Binder variants against an Aha1-like domain protein

The target is the Activator of Hsp90 ATPase homologue 1/2-like C-terminal domain-containing protein from Actinomycetes.

Target sequence: MRWSGASWWGRAAAPNDRPRQSTGAPVTAPSAPSAAPACAYTTYIQSTPEAVWRALTDEEATAAYWGHANVSDWQPGSPWEHRRTDGSGIADVVGTVVAATPPRRLVSTWSDPGDERPETTSQVTLEITPHSGGVRLTVTHEHLRDEEESRKAAEGWSMVLSNLKTYLETGRPMAVPPWAGHQS

Starting binder sequence: PLSVDDFSPRDQRRLARFIDLARHAQRSGEENGDPALGRYYLDDAFSIAFHFFDREEIDFALAQVR

Every structure and every effect on binding described here is predicted by computation, not measured.

The first trial applies F46->L + L62->V to the starting binder, in which F46 rests on target W179 and L62 grazes target W9. The pair is predicted to be strongly deleterious and is dropped. No reliable bound structure emerges, so a poorer fit against the tryptophan cannot be told apart from a disturbance of the binder's own packing.

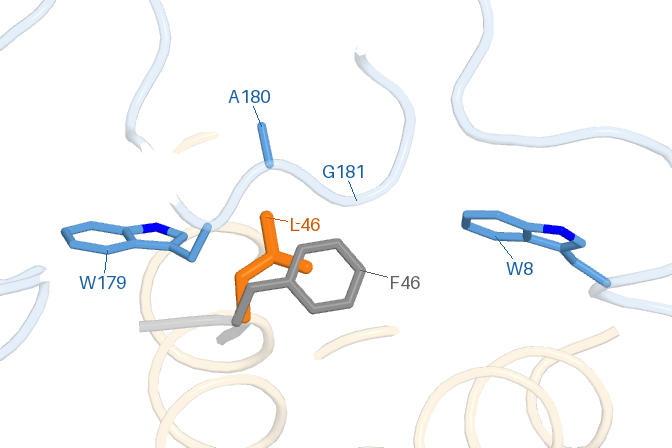
F46->L, with the old side chain in gray, the new one in orange and target W8, W179, A180 and G181 in blue. Dashes in these pictures mark polar contacts in a single prediction; the text counts only contacts that most of the models share.

In F7->V + D20->W, binder F7 has no lasting contact with the target, while D20, in the first helix, forms a salt bridge with target R84. The variant underperforms severely in silico and cannot be placed with confidence. Tryptophan cannot replace the charge pair, which may account for the loss, although F7 could also support the fold.

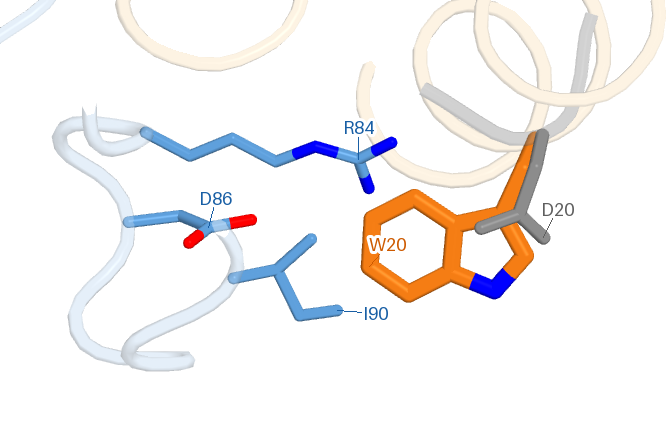
D20->W beside target R84, D86 and I90.

The next trial, Q12->R + R39->D, alters one residue in each of the first two helices, neither in steady contact with the target. It is computed to be highly unfavorable, with no dependable pose. The interface contacts do not explain this result.

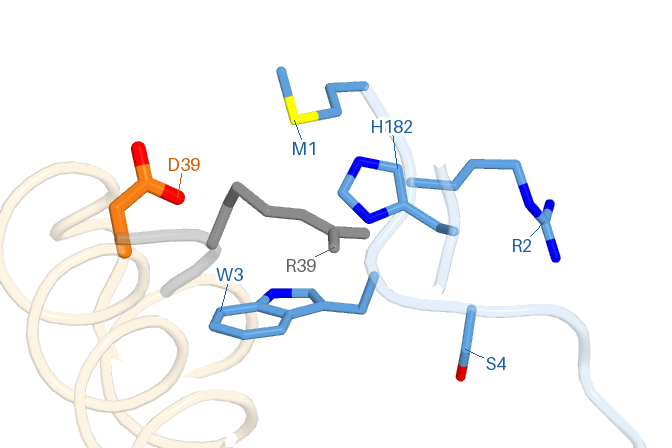
R39->D with target M1, R2, W3, S4 and H182.

Still on the starting design, H51->F + R66->Q replaces a second-helix histidine that lies against target W110, G156 and W157, and a terminal arginine that brushes target W9. The pair is predicted to strengthen binding greatly and becomes the running best. The binder shifts, F51 adds target W66 and V160 to the histidine's partners, and binder S47 gains packing against target W66. Q66 makes no stable contact. A nonpolar ring plausibly suits this tryptophan-rich pocket better than a polar one, though the trial does not separate the two edits.

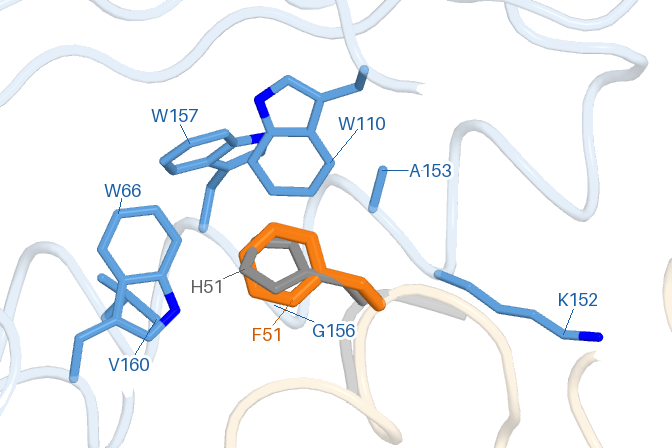
H51->F among target W66, W110, G156, W157 and V160.

On this new background, S8->E + Y41->H changes a loop serine hydrogen-bonded to target R145 and a second-helix tyrosine lying against target D86. The predicted effect is neutral, and neither edit is kept. E8 only skims the arginine, forming no salt bridge despite its opposite charge, while H41 preserves the contact with the aspartate.

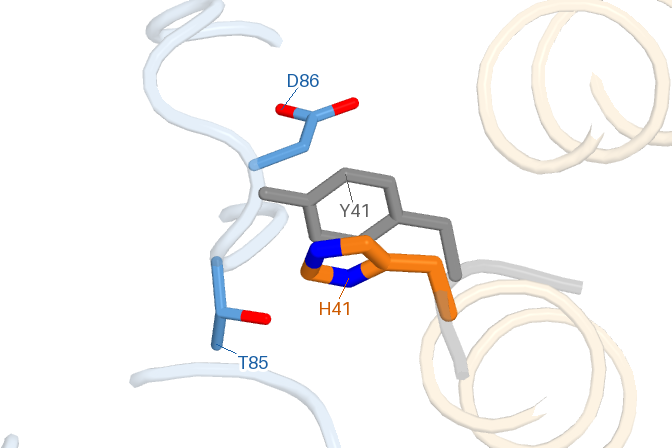
Y41->H beside target T85 and D86.

The edits F46->K + S47->G fall side by side in the second helix. F46 touches target W179 and H182, and S47 hydrogen-bonds to target H68 and the W66 backbone while contacting target W66 and W179. In silico the variant roughly matches the running best, which stays. K46 still meets W179 and G47 bonds to W66 through its backbone; binder D43 gains target A180, while binder Y41 loses target D86. Neither original side chain appears indispensable.

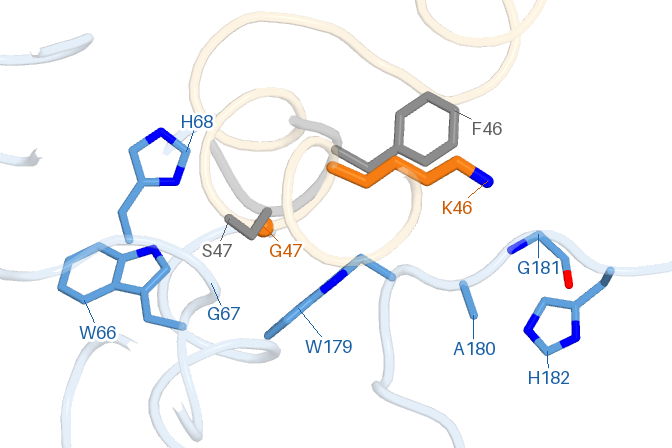
F46->K + S47->G with target W66, H68, W179 and H182.

In Y41->H + R55->Q, the tyrosine against target D86 changes along with a third-helix arginine that leans on target H182. The combination is computed to be neutral and is set aside. Both new residues keep their predecessors' partners, which may be why little changes, although binder F51 loses touch with target W66.

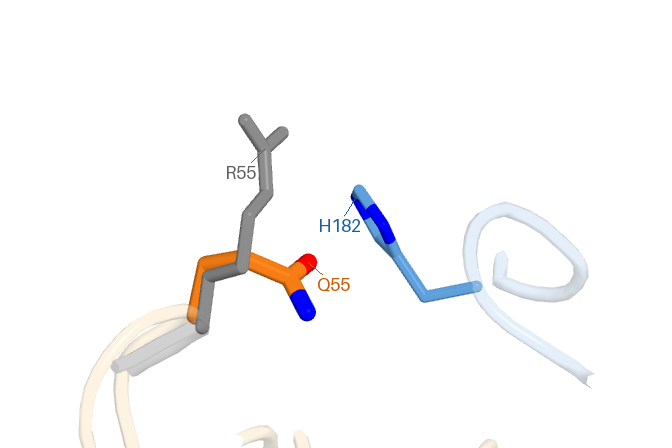
R55->Q beside target H182.

Next comes R17->M + Y40->K. Binder R17 forms a salt bridge with target D112 and lies against P113, whereas Y40 scarcely reaches target T85. These edits are predicted to be beneficial, and both are carried forward. M17 now rests on target D92 and K40 hydrogen-bonds to T85, although binder I48 and F51 lose contact with target H82 and W66, respectively. The new bond from the flexible lysine may contribute, but the gain belongs to the pair.

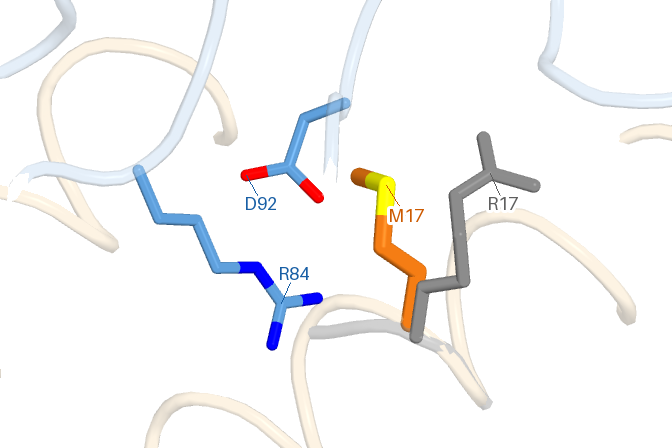
R17->M with target R84 and D92.

With F46->W + Q66->N, the ring lying on target W179 grows, and the binder's last residue, which has no regular partner, shortens. Binding is predicted to weaken, so the running best stands. W46 reaches target A180 and H182 as well as W179, and N66 remains unengaged. The added contacts do not explain the decline; the bulkier ring may be awkward to accommodate.

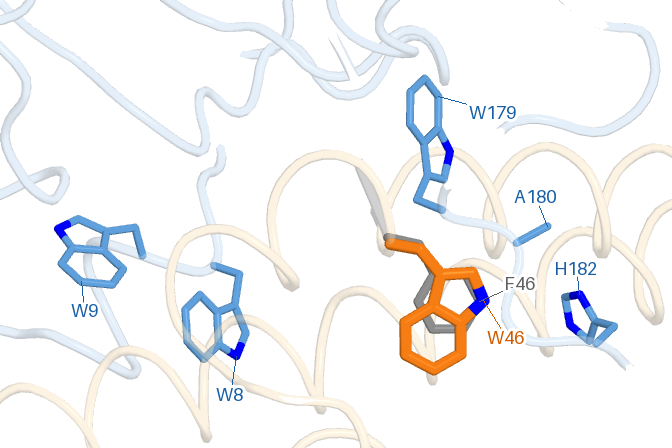
F46->W with target W8, W9, W179, A180 and H182.

The pair R39->L + Y41->F removes a charge that has no steady target partner and the hydroxyl of the ring against target D86. It proves highly unfavorable in the computation, leaving no trustworthy complex. The aspartate may prefer a polar neighbor such as tyrosine or histidine. Alternatively, binder R39 may matter indirectly, since both variants that replace it fare very poorly.

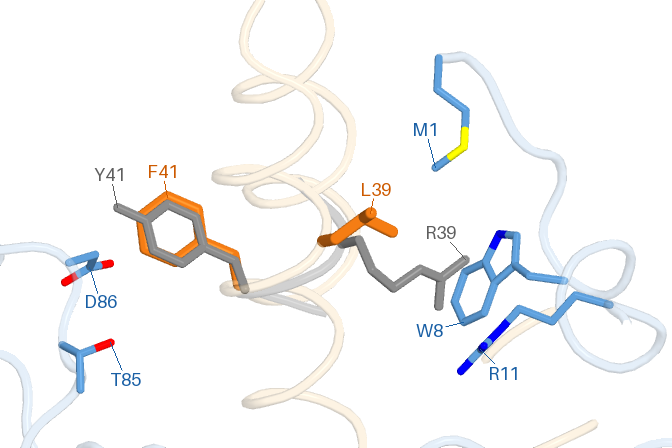
R39->L + Y41->F with target M1, W8, R11, T85 and D86.

In R13->D + K40->S, the first edit reverses a charge that pairs with target D115 but also sits near target R117, and the second shortens the side chain bonded to target T85. A large weakening of binding is predicted, and the binder's placement becomes uncertain. Repulsion from D115, a lost hydrogen bond, or the more negative charge facing the target's acidic loops could each be responsible.

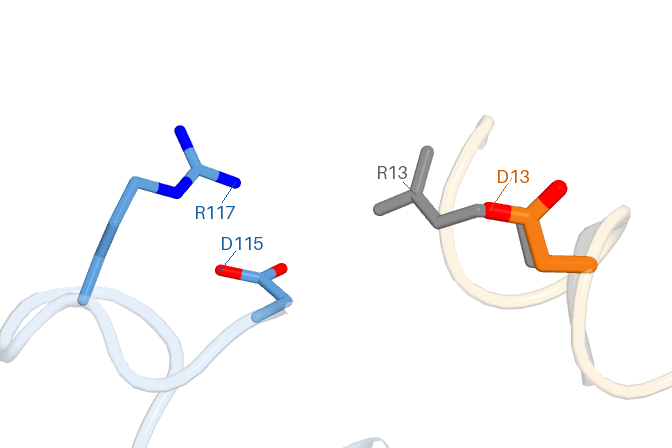
R13->D beside target D115 and R117.

The following trial is F51->M + L62->A. Here F51 sits among target W110, G156, W157 and V160, and L62, in the third helix, has no persistent target contact. The variant underperforms the running best in silico. M51 stays in the pocket but exchanges target V160 for A153, and A62 meets target W9. Flexible methionine may fill the pocket less well than a flat ring, or losing the leucine may loosen the binder's fold.

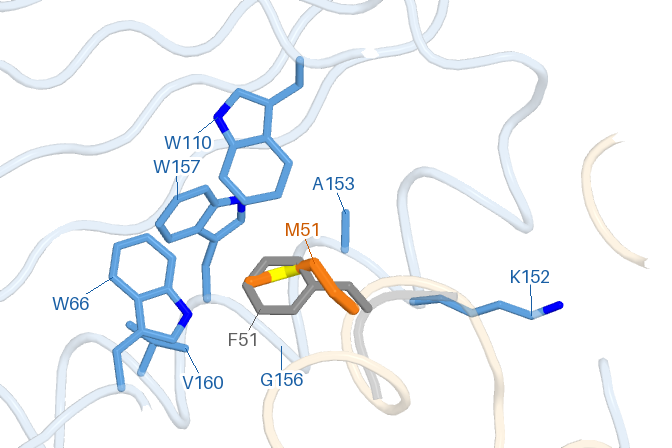
F51->M among target W110, A153, G156, W157 and V160.

Two hydrophobic side chains shrink in L21->A + F46->V, the first lying against target R84 and the second against target W179. This variant outperforms the running best in silico and replaces it. A21 hardly reaches R84, while V46 retains W179. Binder M17 leaves target D92 for P113 and a backbone hydrogen bond to R84, and binder I48 regains target H82; binder K40 and D43 lose target T85 and P177, respectively. Smaller side chains may let the helices settle more comfortably, though neither edit is tested alone.

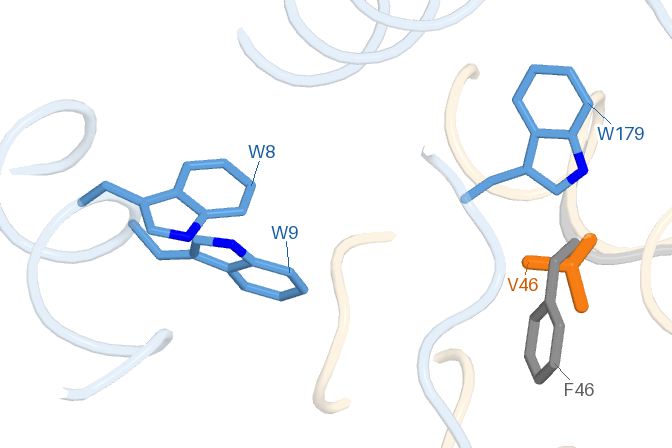
F46->V with target W8, W9 and W179.

In I48->V + D59->Y, the isoleucine is surrounded by target H68, H82, D92, V93 and W110, while the third-helix aspartate has no consistent partner. The pair is predicted to be neutral and is not retained. V48 keeps only H68 and D92, and binder S47 and F51 lose packing against target W66, but Y59 picks up target W9 and A12. Gains at one site may offset losses at the other.

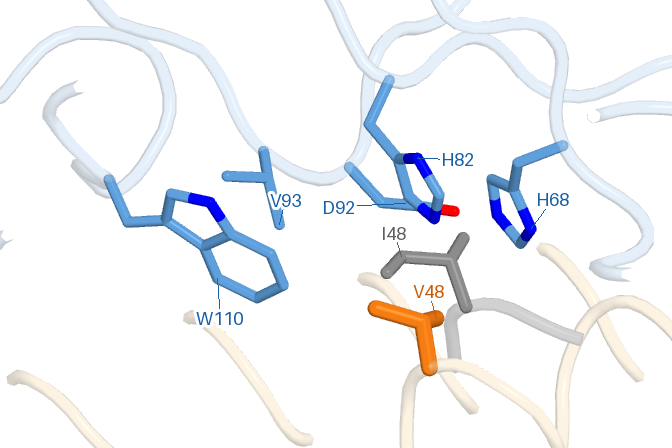
I48->V among target H68, H82, D92, V93 and W110.

The trial I19->K + V46->L changes a first-helix residue with no sustained target contact and the valine on target W179. Computed binding is essentially unchanged, as is the running best. K19 finds no partner, L46 keeps W179, and binder D43 regains target P177. Leucine is thus tolerated here, hinting that L62->V contributes to the first trial's result, although the backgrounds differ.

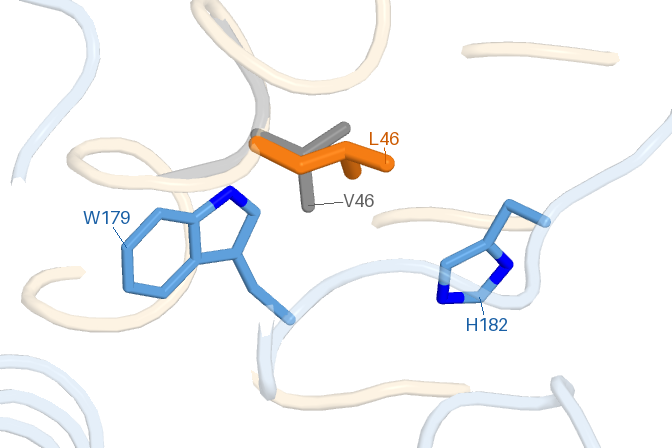
V46->L beside target W179 and H182.

In R14->H + F50->N, binder R14 forms salt bridges with target D112 and E149, close to target R145, and F50 covers target M159 and W179. The edits are predicted to be severely deleterious, and no credible bound arrangement results. A shorter, mostly uncharged histidine is unlikely to sustain both bridges, and asparagine may be too polar for the hydrophobic patch.

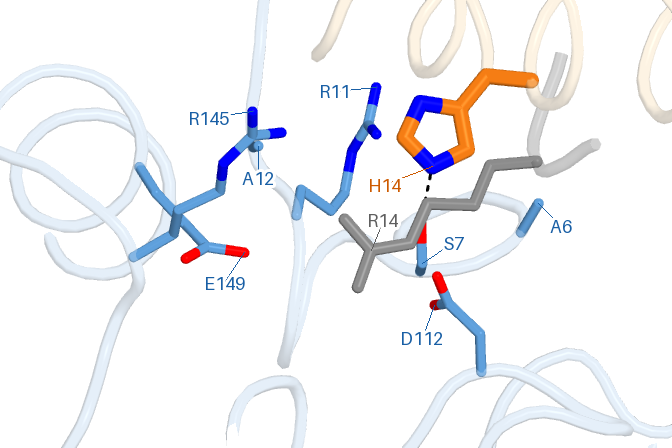
R14->H with target D112, R145 and E149.

The phenylalanine on target M159 and W179 changes again in F50->A + R55->E, together with an arginine that now rests on target W9. The variant performs about as well as the running best in silico and is not adopted. The binder repositions, with A50 only grazing target K152, G156 and M159. Hydrogen bonds appear from binder E55 and R39 to target H182, and between the backbones of binder F51 and target A153, perhaps compensating for the ring. This tolerance casts some suspicion on R14->H in the preceding trial.

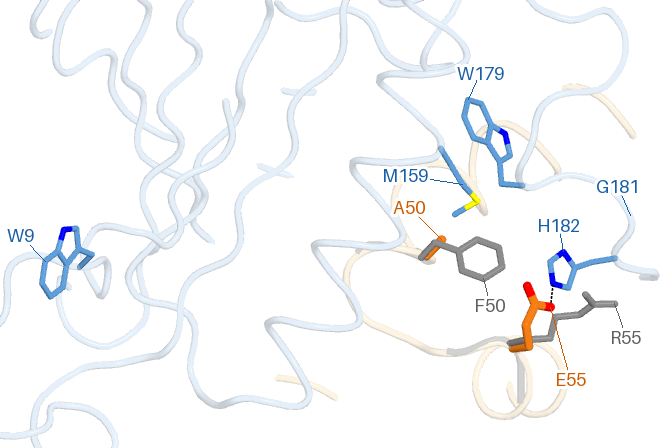
F50->A + R55->E with target W9, M159, W179 and H182.

The pair M17->R + Q66->R restores two starting residues. M17 touches target P113 and bonds through its backbone to target R84, while Q66 has no settled contact. The predicted effect is neutral, and the running best is retained. R17 makes the same contacts as methionine and R66 stays free. This suggests, without proving it, that the earlier gains owe more to H51->F and Y40->K than to their companion edits.

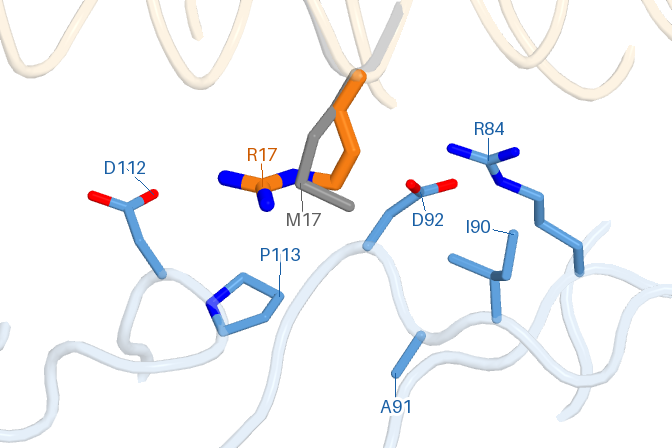
M17->R with target R84, D92, D112 and P113.

The best design overall carries R17->M + L21->A + Y40->K + F46->V + H51->F + R66->Q. It far outperforms the start in silico, and its interface is modelled with confidence.

Final binder sequence: PLSVDDFSPRDQRRLAMFIDAARHAQRSGEENGDPALGRKYLDDAVSIAFFFFDREEIDFALAQVQ

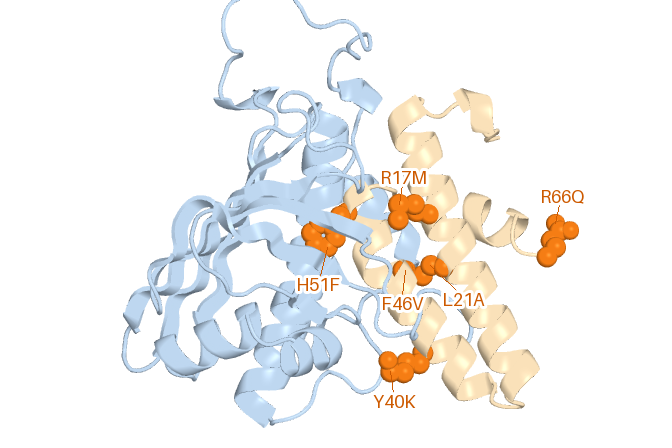
The final complex, with the target in pale blue, the binder in pale orange and side chains that differ from the start as orange spheres.

The predictions favor a binder with a hydrophobic anchor on its second helix. Phenylalanine at position 51 appears to suit the pocket of target W66, W110, W157 and V160 better than histidine or methionine, with binder I48 covering the adjacent surface. Against target W179, position 46 needs no aromatic ring: valine or leucine serves, whereas the tryptophan variant is computed to be unfavorable. Binder positions 47 and 50 accept small residues in the combinations tried, and the favored design has alanine at 21, lysine at 40 and a polar ring at 41.

On the first helix, the predictions favor complementary charges: binder R10 and R14 toward target E149 and D112, and binder D11 and D20 toward target R145 and R84. Because every trial pairs two edits, individual blame remains uncertain, but the results argue against replacing binder R13, R14 or D20 with residues that lack their charge. They also advise caution with binder R39 and L62, which make little contact with the target yet are replaced only in variants predicted to bind more weakly.